Reshaping a nanobody against an archaeal MIP18 family-like protein

Our target is a MIP18 family-like domain-containing protein from Archaea: MSGGAMSEKKRRASLLQVASLLKAWPEPHGQNELNIKAVDLNDGLLRIAIEPSRSQCPCCLLDLAYLRTKLAKKKGIDNVHIEVMGVPAANRWTKSLNR

Our binder starts as this nanobody: EVQLVESGGGVVQPGGSLRLSCAASGSISSNNFMAWYRQAPGKQRELVALIFMGVTTSSADSVKGRFTISRVNAKDTVYLQMNSLRPEDTALYYCYMFPLGSPDGPDYWGQGTLVTVSS

Predicted complex (target, then binder):
């Protein structure tokens, strides 16, 4: 397999690794599921849309930053963009997470 | 508890089409990973197609262009549209699902639905 552009076989394998990590990723307050709205992987860019369970929670932002770091280490993933949605400060969260 | 029930399997001639359905019983989060796997006699179970939350999909190379996985957002049902069927597609087809962000939650497998492609 070429080491250049991501093949669909490699993309599929990366998506399975992402699925396993997201399956096990607890919401920071321990009782709620992580509210993931979309997952997409194209050309090594993983895009995830998330609606936080709380609109003003610094620990939730730190947890998402850690999630981004863990996802970026997976094979076939060159960059991770987490899009925050559904809360008043969504744009600020999104800018903070993806610096 | 979620139970997955497959349907739509059967006998079809080469070149024919089938549509498999996987219906979830019970309350299921819309934030899930779902997939179809198949197992032919004497072979290991292999991934056929995957879907994240009804949006992001990928199909195995052996079925690419012929099989399409889909989900209706308002339903707990995932479909596998199978076109241009070949004898090597003969297998027991399983639906698989787990919710995202649920570390203590189980994976779910259906009982399987048999697809036979022969003249």
């Amino acid at each position: 397999m070429s080491g250049g552009a991501m093949s669909e076989k490699k993309r599929r394998a990366s998506l399975l690794q992402v699925a396993s990590l997201l399956k096990a990723w607890p919401e920071p307050h321990g009782q709620n599921e992580l509210n993931i709205k979309a997952v997409d992987l194209n050309d090594g860019l993983l895009r995830i849309a998330i609606e936080p369970s709380r609109s003003q929670c610094p620990c939730c932002l730190l947890d998402l930053a850690y999630l981004r770091t863990k996802l970026a280490k997976k094979k076939g993933i060159d960059n991770v963009h987490i899009e925050v949605m559904g809360v008043p400060a969504a744009n600020r969260w999104t800018k903070s997470l993806n610096r | 508890e979620v139970q997955l029930v497959e349907s739509g399997g059967g006998v079809v001639q080469p070149g024919g089409s089938l549509r498999l359905s996987c219906a979830a019983s019970g309350s299921i989060s819309s934030n899930n990973f779902m997939a179809w796997y198949r197992q032919a006699p004497g072979k290991q179970r292999e991934l056929v197609a995957l879907i994240f939350m009804g949006v992001t999909t990928s199909s195995a190379d052996s079925v690419k262009g012929r099989f399409t996985i889909s989900r209706v957002n308002a339903k707990d049902t995932v479909y596998l549209q199978m076109n241009s069927l070949r004898p090597e597609d003969t297998a027991l087809y399983y639906c698989y699902m787990f919710p995202l962000g649920s570390p203590d939650g189980p994976d779910y497998w259906g009982q399987g639905t048999l697809v036979t492609v022969s003249s």

The site spans a target helix carrying Arg12, Leu15, Ala19, Leu22 and Lys23, the loop after it, and a strand from Leu34 to Asp40. The nanobody's CDR1 and CDR2 loops meet both helix and strand, while CDR3 sits at the helix's end. Numbering is sequential along each chain, not by an antibody scheme. Every structure and outcome here is a computed prediction, with nothing measured in the laboratory.

We begin with Thr57→Asp in CDR2 and Phe98→Trp in CDR3, and predicted binding is greatly reduced. Originally, the backbone of Thr57 hydrogen-bonds to target Arg11, and Phe98 rests on target Ala19 and Lys23. The mutant cannot be placed reliably, and either substitution could be responsible.

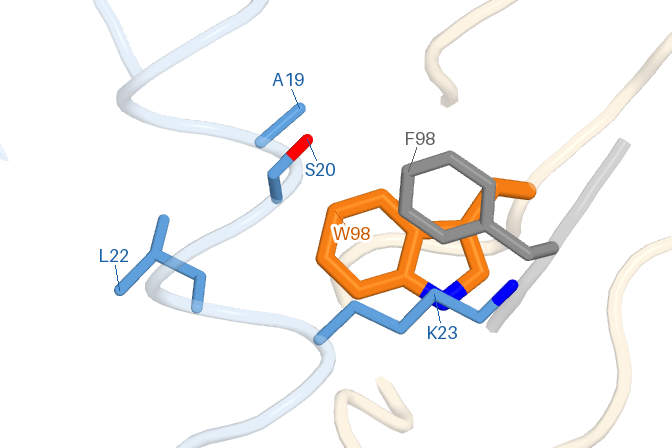
Phe98→Trp, with the old side chain gray, the new one orange, and target residues including Ala19 and Lys23 blue. Only one of the repeated predictions is pictured each time, with dashes for its possible hydrogen bonds; some don't hold up in repeat predictions, and the text doesn't count them.

Gly101→Phe, in CDR3, is computed to be strongly unfavorable. The glycine makes backbone hydrogen bonds with target Leu22 and Lys23, whereas the mutant has no dependable pose. Perhaps the loop, as it stands, cannot accommodate the ring.

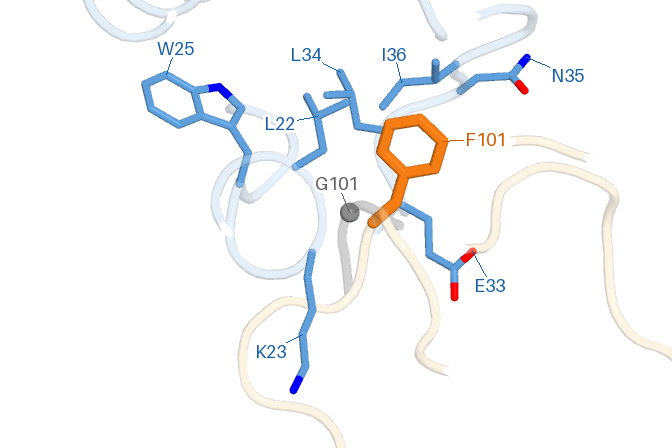
Gly101→Phe, overlaid on the earlier pose near target Leu22, Lys23 and Trp25.

Phe98→Glu with Gly101→Asp gives a far poorer predicted binder. No convincing complex emerges. Acids near target Lys23 might look attractive, but burying charge where Phe98 and Gly101 meet the helix is probably costly.

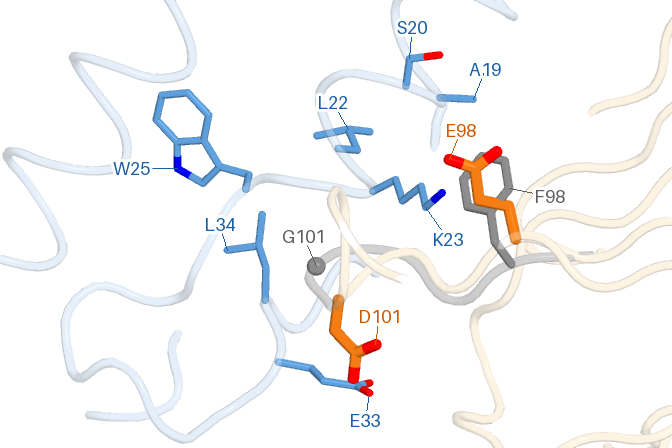
Phe98→Glu and Gly101→Asp, overlaid on the earlier pose near target Ala19, Leu22 and Lys23.

Leu100→Lys, also in CDR3, ranks far lower. The leucine lies against target Leu22 and Ile36, and with lysine the pose becomes uncertain. This greasy patch seems a poor home for a charge.

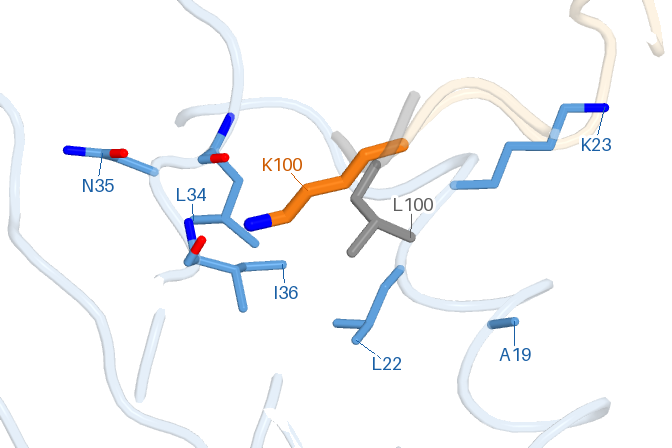
Leu100→Lys, overlaid on the earlier pose beside target Leu22 and Ile36.

Gly101→Arg is predicted to be beneficial. Arginine keeps the backbone bond to target Leu22 and stretches along Trp25, Glu27, Leu34 and Ile36. It also hydrogen-bonds to the target backbone at Trp25 and Pro26 and forms salt bridges with Glu27 and Asp63. These gains apparently outweigh the lost contacts of binder Asn31 with target Asn35 and binder Met53 with target Ala38. This becomes the best design so far.

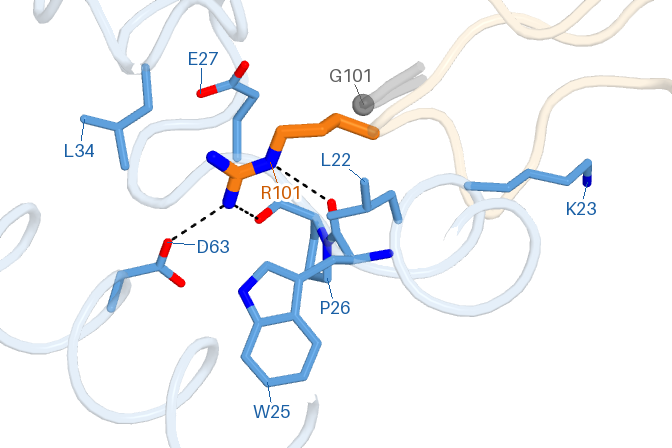
Gly101→Arg among target Leu22, Trp25, Glu27 and Asp63.

On that background, Pro103→Glu sharply reduces predicted binding. This CDR3 proline sits against target Ala24 and Pro26, and the mutant finds no reliable placement. Glutamate may sacrifice both that fit and the loop's stiffness.

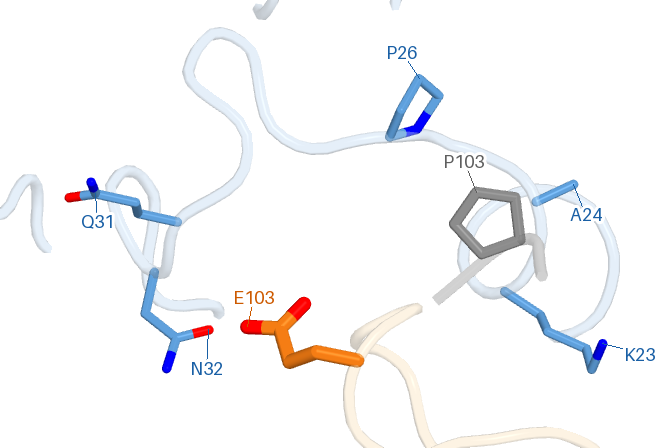
Pro103→Glu, overlaid on the earlier pose near target Ala24 and Pro26.

Arg101→Phe together with Asp104→Gly is computed to be favorable. Phenylalanine gives up the salt bridges but keeps the backbone bond to target Leu22, nestling among Leu22, Trp25, Glu27, Leu34 and Ile36. Binder Asn31 gains hydrogen bonds to the target strand's backbone. Position 104 makes no lasting target contact before or after, yet it alone separates this mutant from the earlier Gly101→Phe. Glycine there may let CDR3 bend to seat the ring. We carry both substitutions forward.

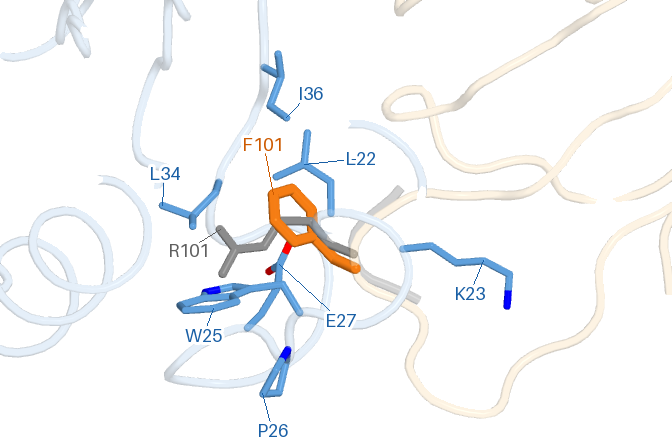
Arg101→Phe among target Leu22, Trp25, Glu27, Leu34 and Ile36.

Phe98→Pro with Phe101→Gly is predicted to be highly deleterious. The rings facing target Ala19 and Trp25 disappear together, leaving no trustworthy pose. Proline could also distort the loop, but we cannot separate these effects.

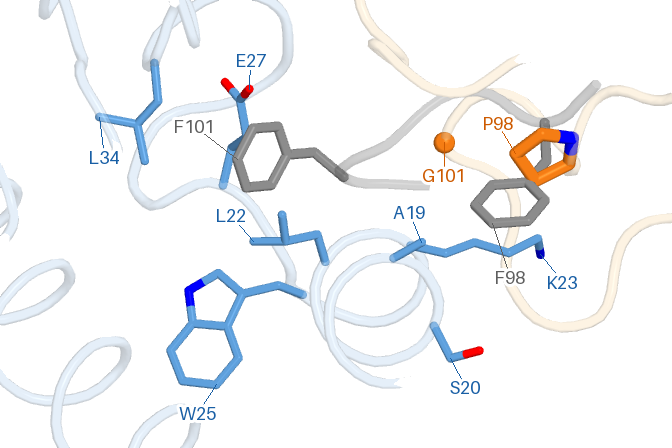
Phe98→Pro and Phe101→Gly, overlaid on the earlier pose near target Ala19, Lys23 and Trp25.

With Ser102→Leu, predicted binding is essentially unchanged. Either CDR3 residue bonds to target Lys23 backbone to backbone, which may explain why the side chain matters little. We keep serine.

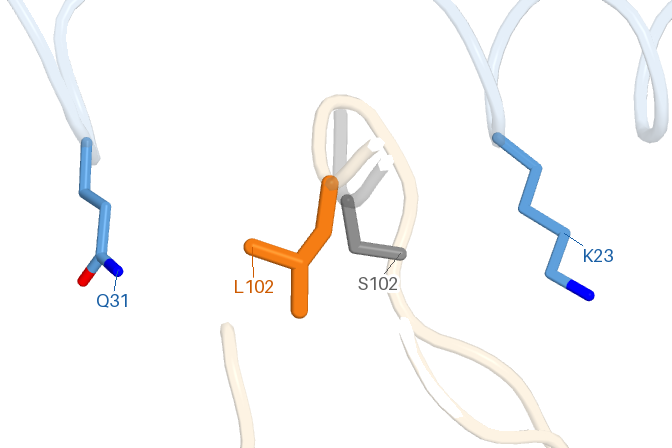
Ser102→Leu near target Lys23 and Gln31.

Phe98→Leu gives a better predicted binder. Leucine touches the same target residues, Ala19 and Lys23, while binder Ser102 gains hydrogen bonds to that lysine and binder Thr56 settles against target Asp40. A smaller hydrophobic side chain may let its neighbors fit more closely. Leu98 joins the best design so far.

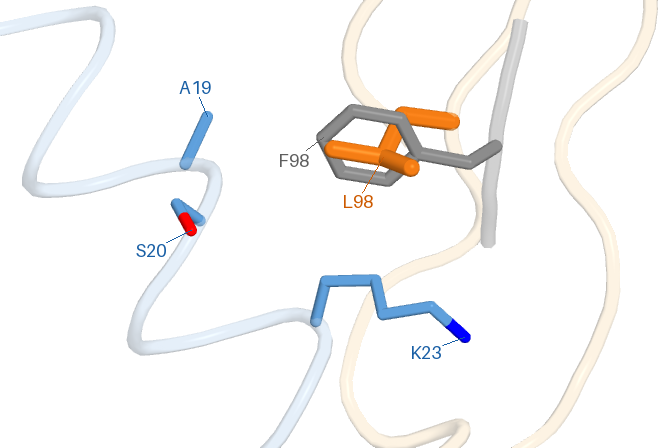
Phe98→Leu beside target Ala19, Ser20 and Lys23.

Phe101→Trp ranks much lower. Where phenylalanine fills the pocket between the target's helix, loop and strand, tryptophan only grazes target Asn32. Binder Asn31 loses contacts with the strand, and binder Ser102 loses its backbone pairing with target Lys23. The larger ring appears not to fit.

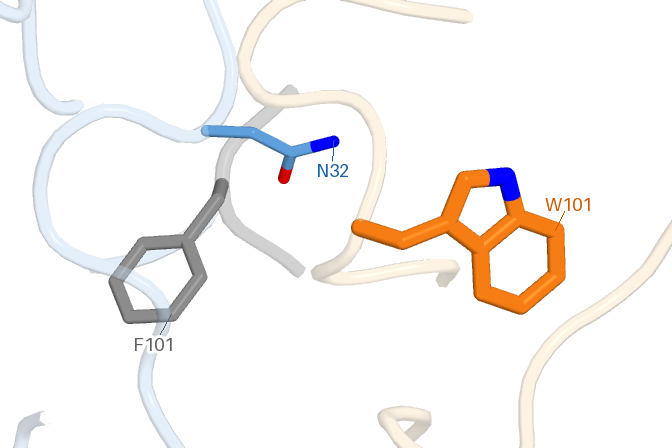
Phe101→Trp near target Asn32, with the earlier binder overlaid on the new pose.

Thr56→Tyr with Leu98→Glu is computed to be very unfavorable. In CDR2, Thr56 touches target Leu15 and hydrogen-bonds to Asp40 and the backbone of Val39. The mutant's placement is unresolved. Tyrosine might crowd that spot, or glutamate might be ill suited to Leu98's seat on target Ala19.

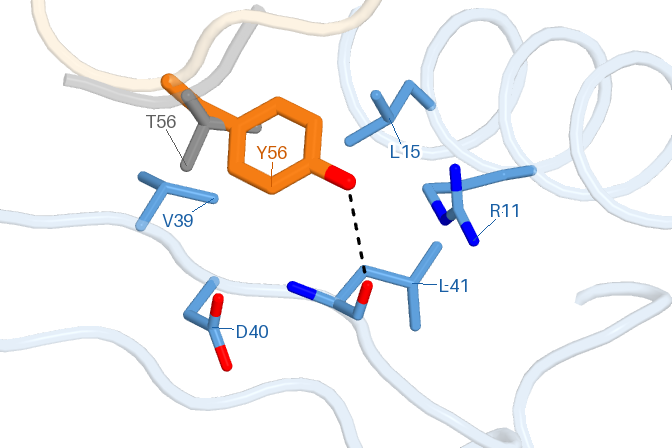
Thr56→Tyr beside target Leu15, Val39 and Asp40.

Combining Phe52→Tyr and Leu100→Ser greatly reduces predicted binding. Phe52, in CDR2, covers target Leu15, Val18, Ala19 and Val39, while binder Leu100 touches target Leu22. Both substitutions bring polarity to hydrophobic contacts, but with no credible pose and two changes, we cannot assign blame.

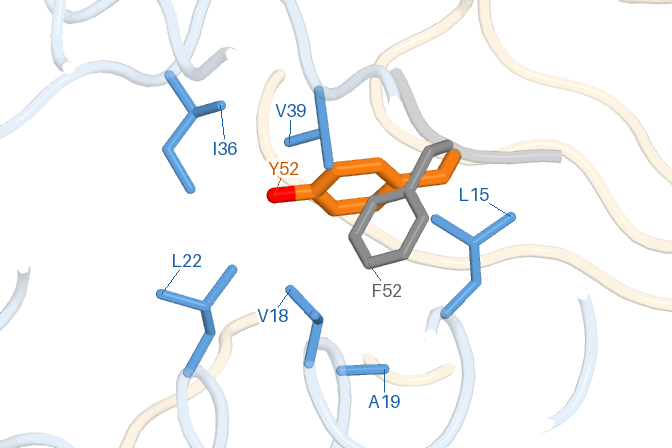
Phe52→Tyr, overlaid on the earlier pose among target Leu15, Val18, Ala19 and Val39.

Pro103→Tyr is a poorer predicted binder. Tyrosine retains contact with target Ala24 and adds a backbone bond to Lys23, but loses Trp25 and Pro26. Proline's compact ring seems the closer match to this target loop.

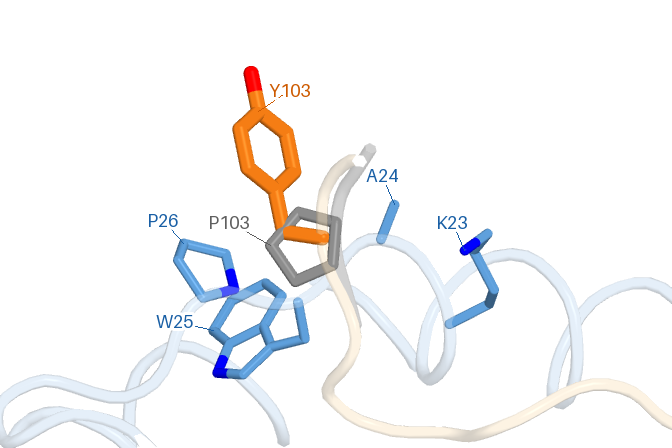
Pro103→Tyr beside target Lys23, Ala24, Trp25 and Pro26.

With Met53→Pro in CDR2, predicted binding is improved. Proline preserves the contact with target Ile36, and its backbone now hydrogen-bonds with that of Val39. Binder Gly54 likewise pairs with target Lys37, and binder Ser58 gains a bond to target Arg12. Proline plausibly holds CDR2 in a shape that matches the strand, and we keep it.

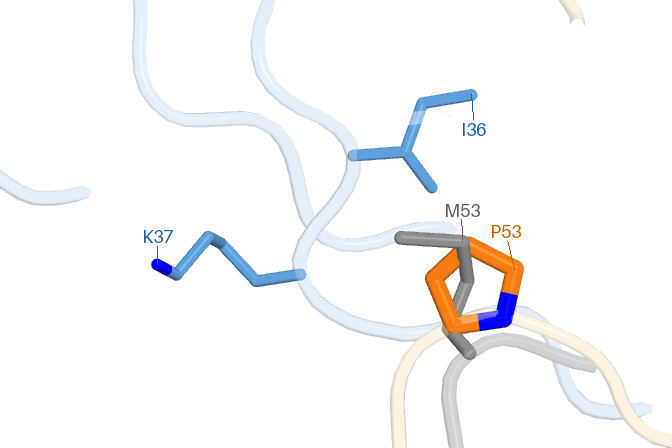
Met53→Pro beside target Ile36 and Lys37.

Phe101→Gly, on its own, is predicted to be deleterious. Glycine makes backbone bonds with target Leu22 and Leu34 but vacates the pocket, whose lining includes Trp25 and Leu67. Binder Phe52, Pro53 and Gly54 also lose contacts, suggesting that the ring steadies the wider interface.

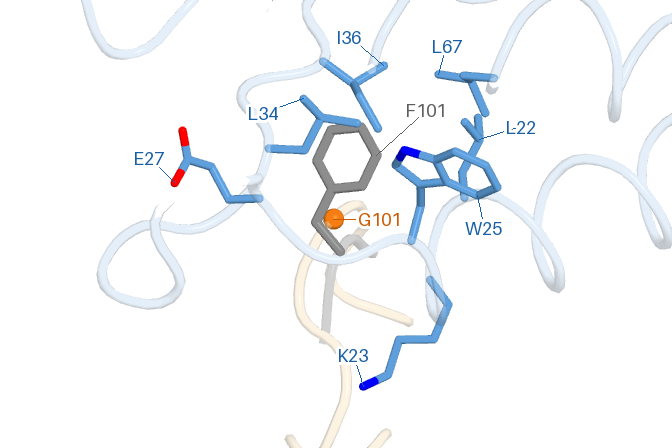
Phe101→Gly among target Leu22, Trp25, Leu34, Ile36 and Leu67.

Asn31→Leu with Phe52→Tyr ranks far lower. In CDR1, Asn31 hydrogen-bonds to the target backbone at Leu34 and Ile36, which a leucine side chain cannot do. There is no reliable pose to inspect. Both mutants containing Tyr52 fare badly, though neither isolates it.

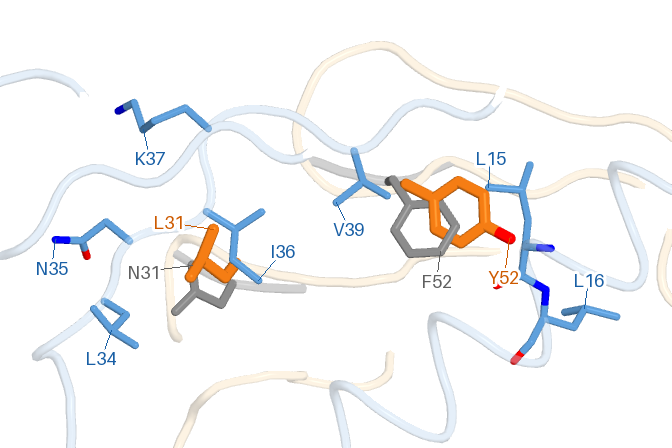
Asn31→Leu and Phe52→Tyr, overlaid on the earlier pose near target Leu15, Leu34, Ile36 and Val39.

The best design overall carries Met53→Pro, Phe98→Leu, Gly101→Phe and Asp104→Gly. It ranks far higher than the start, with a confidently predicted interface. Here is its sequence: EVQLVESGGGVVQPGGSLRLSCAASGSISSNNFMAWYRQAPGKQRELVALIFPGVTTSSADSVKGRFTISRVNAKDTVYLQMNSLRPEDTALYYCYMLPLFSPGGPDYWGQGTLVTVSS

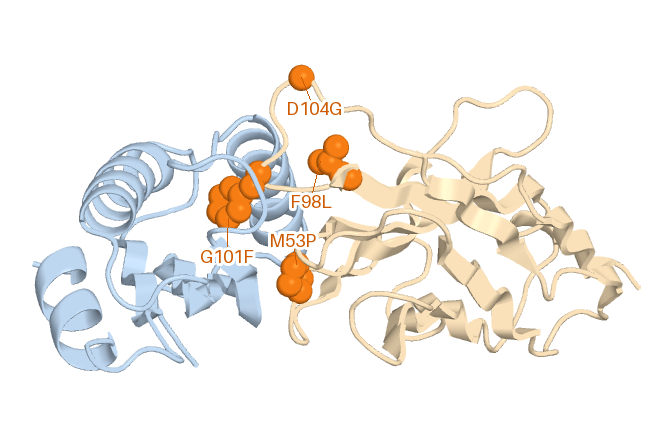
The final complex, with the target pale blue, the binder pale orange, and side chains that differ from the start as orange spheres.

So what does this target want? The predictions favor a hydrophobic center of carefully sized binder side chains: Phe52, Leu98 and Leu100 on the helix, and Phe101 in the neighboring pocket, supported by glycine at 104. Arginine is also accepted at 101, where it reaches the target's acidic residues. Around that center, they favor proline at 53 beside the strand and at 103 against the loop, with Asn31 and Thr56 retained as small hydrogen-bonding partners. Position 102 tolerates serine or leucine. They disfavor tryptophan or glycine in place of Phe101, lysine at 100, and glutamate or tyrosine at 103. Glutamate at 98 and tyrosine at 52 also look worth avoiding, although that evidence comes only from paired substitutions.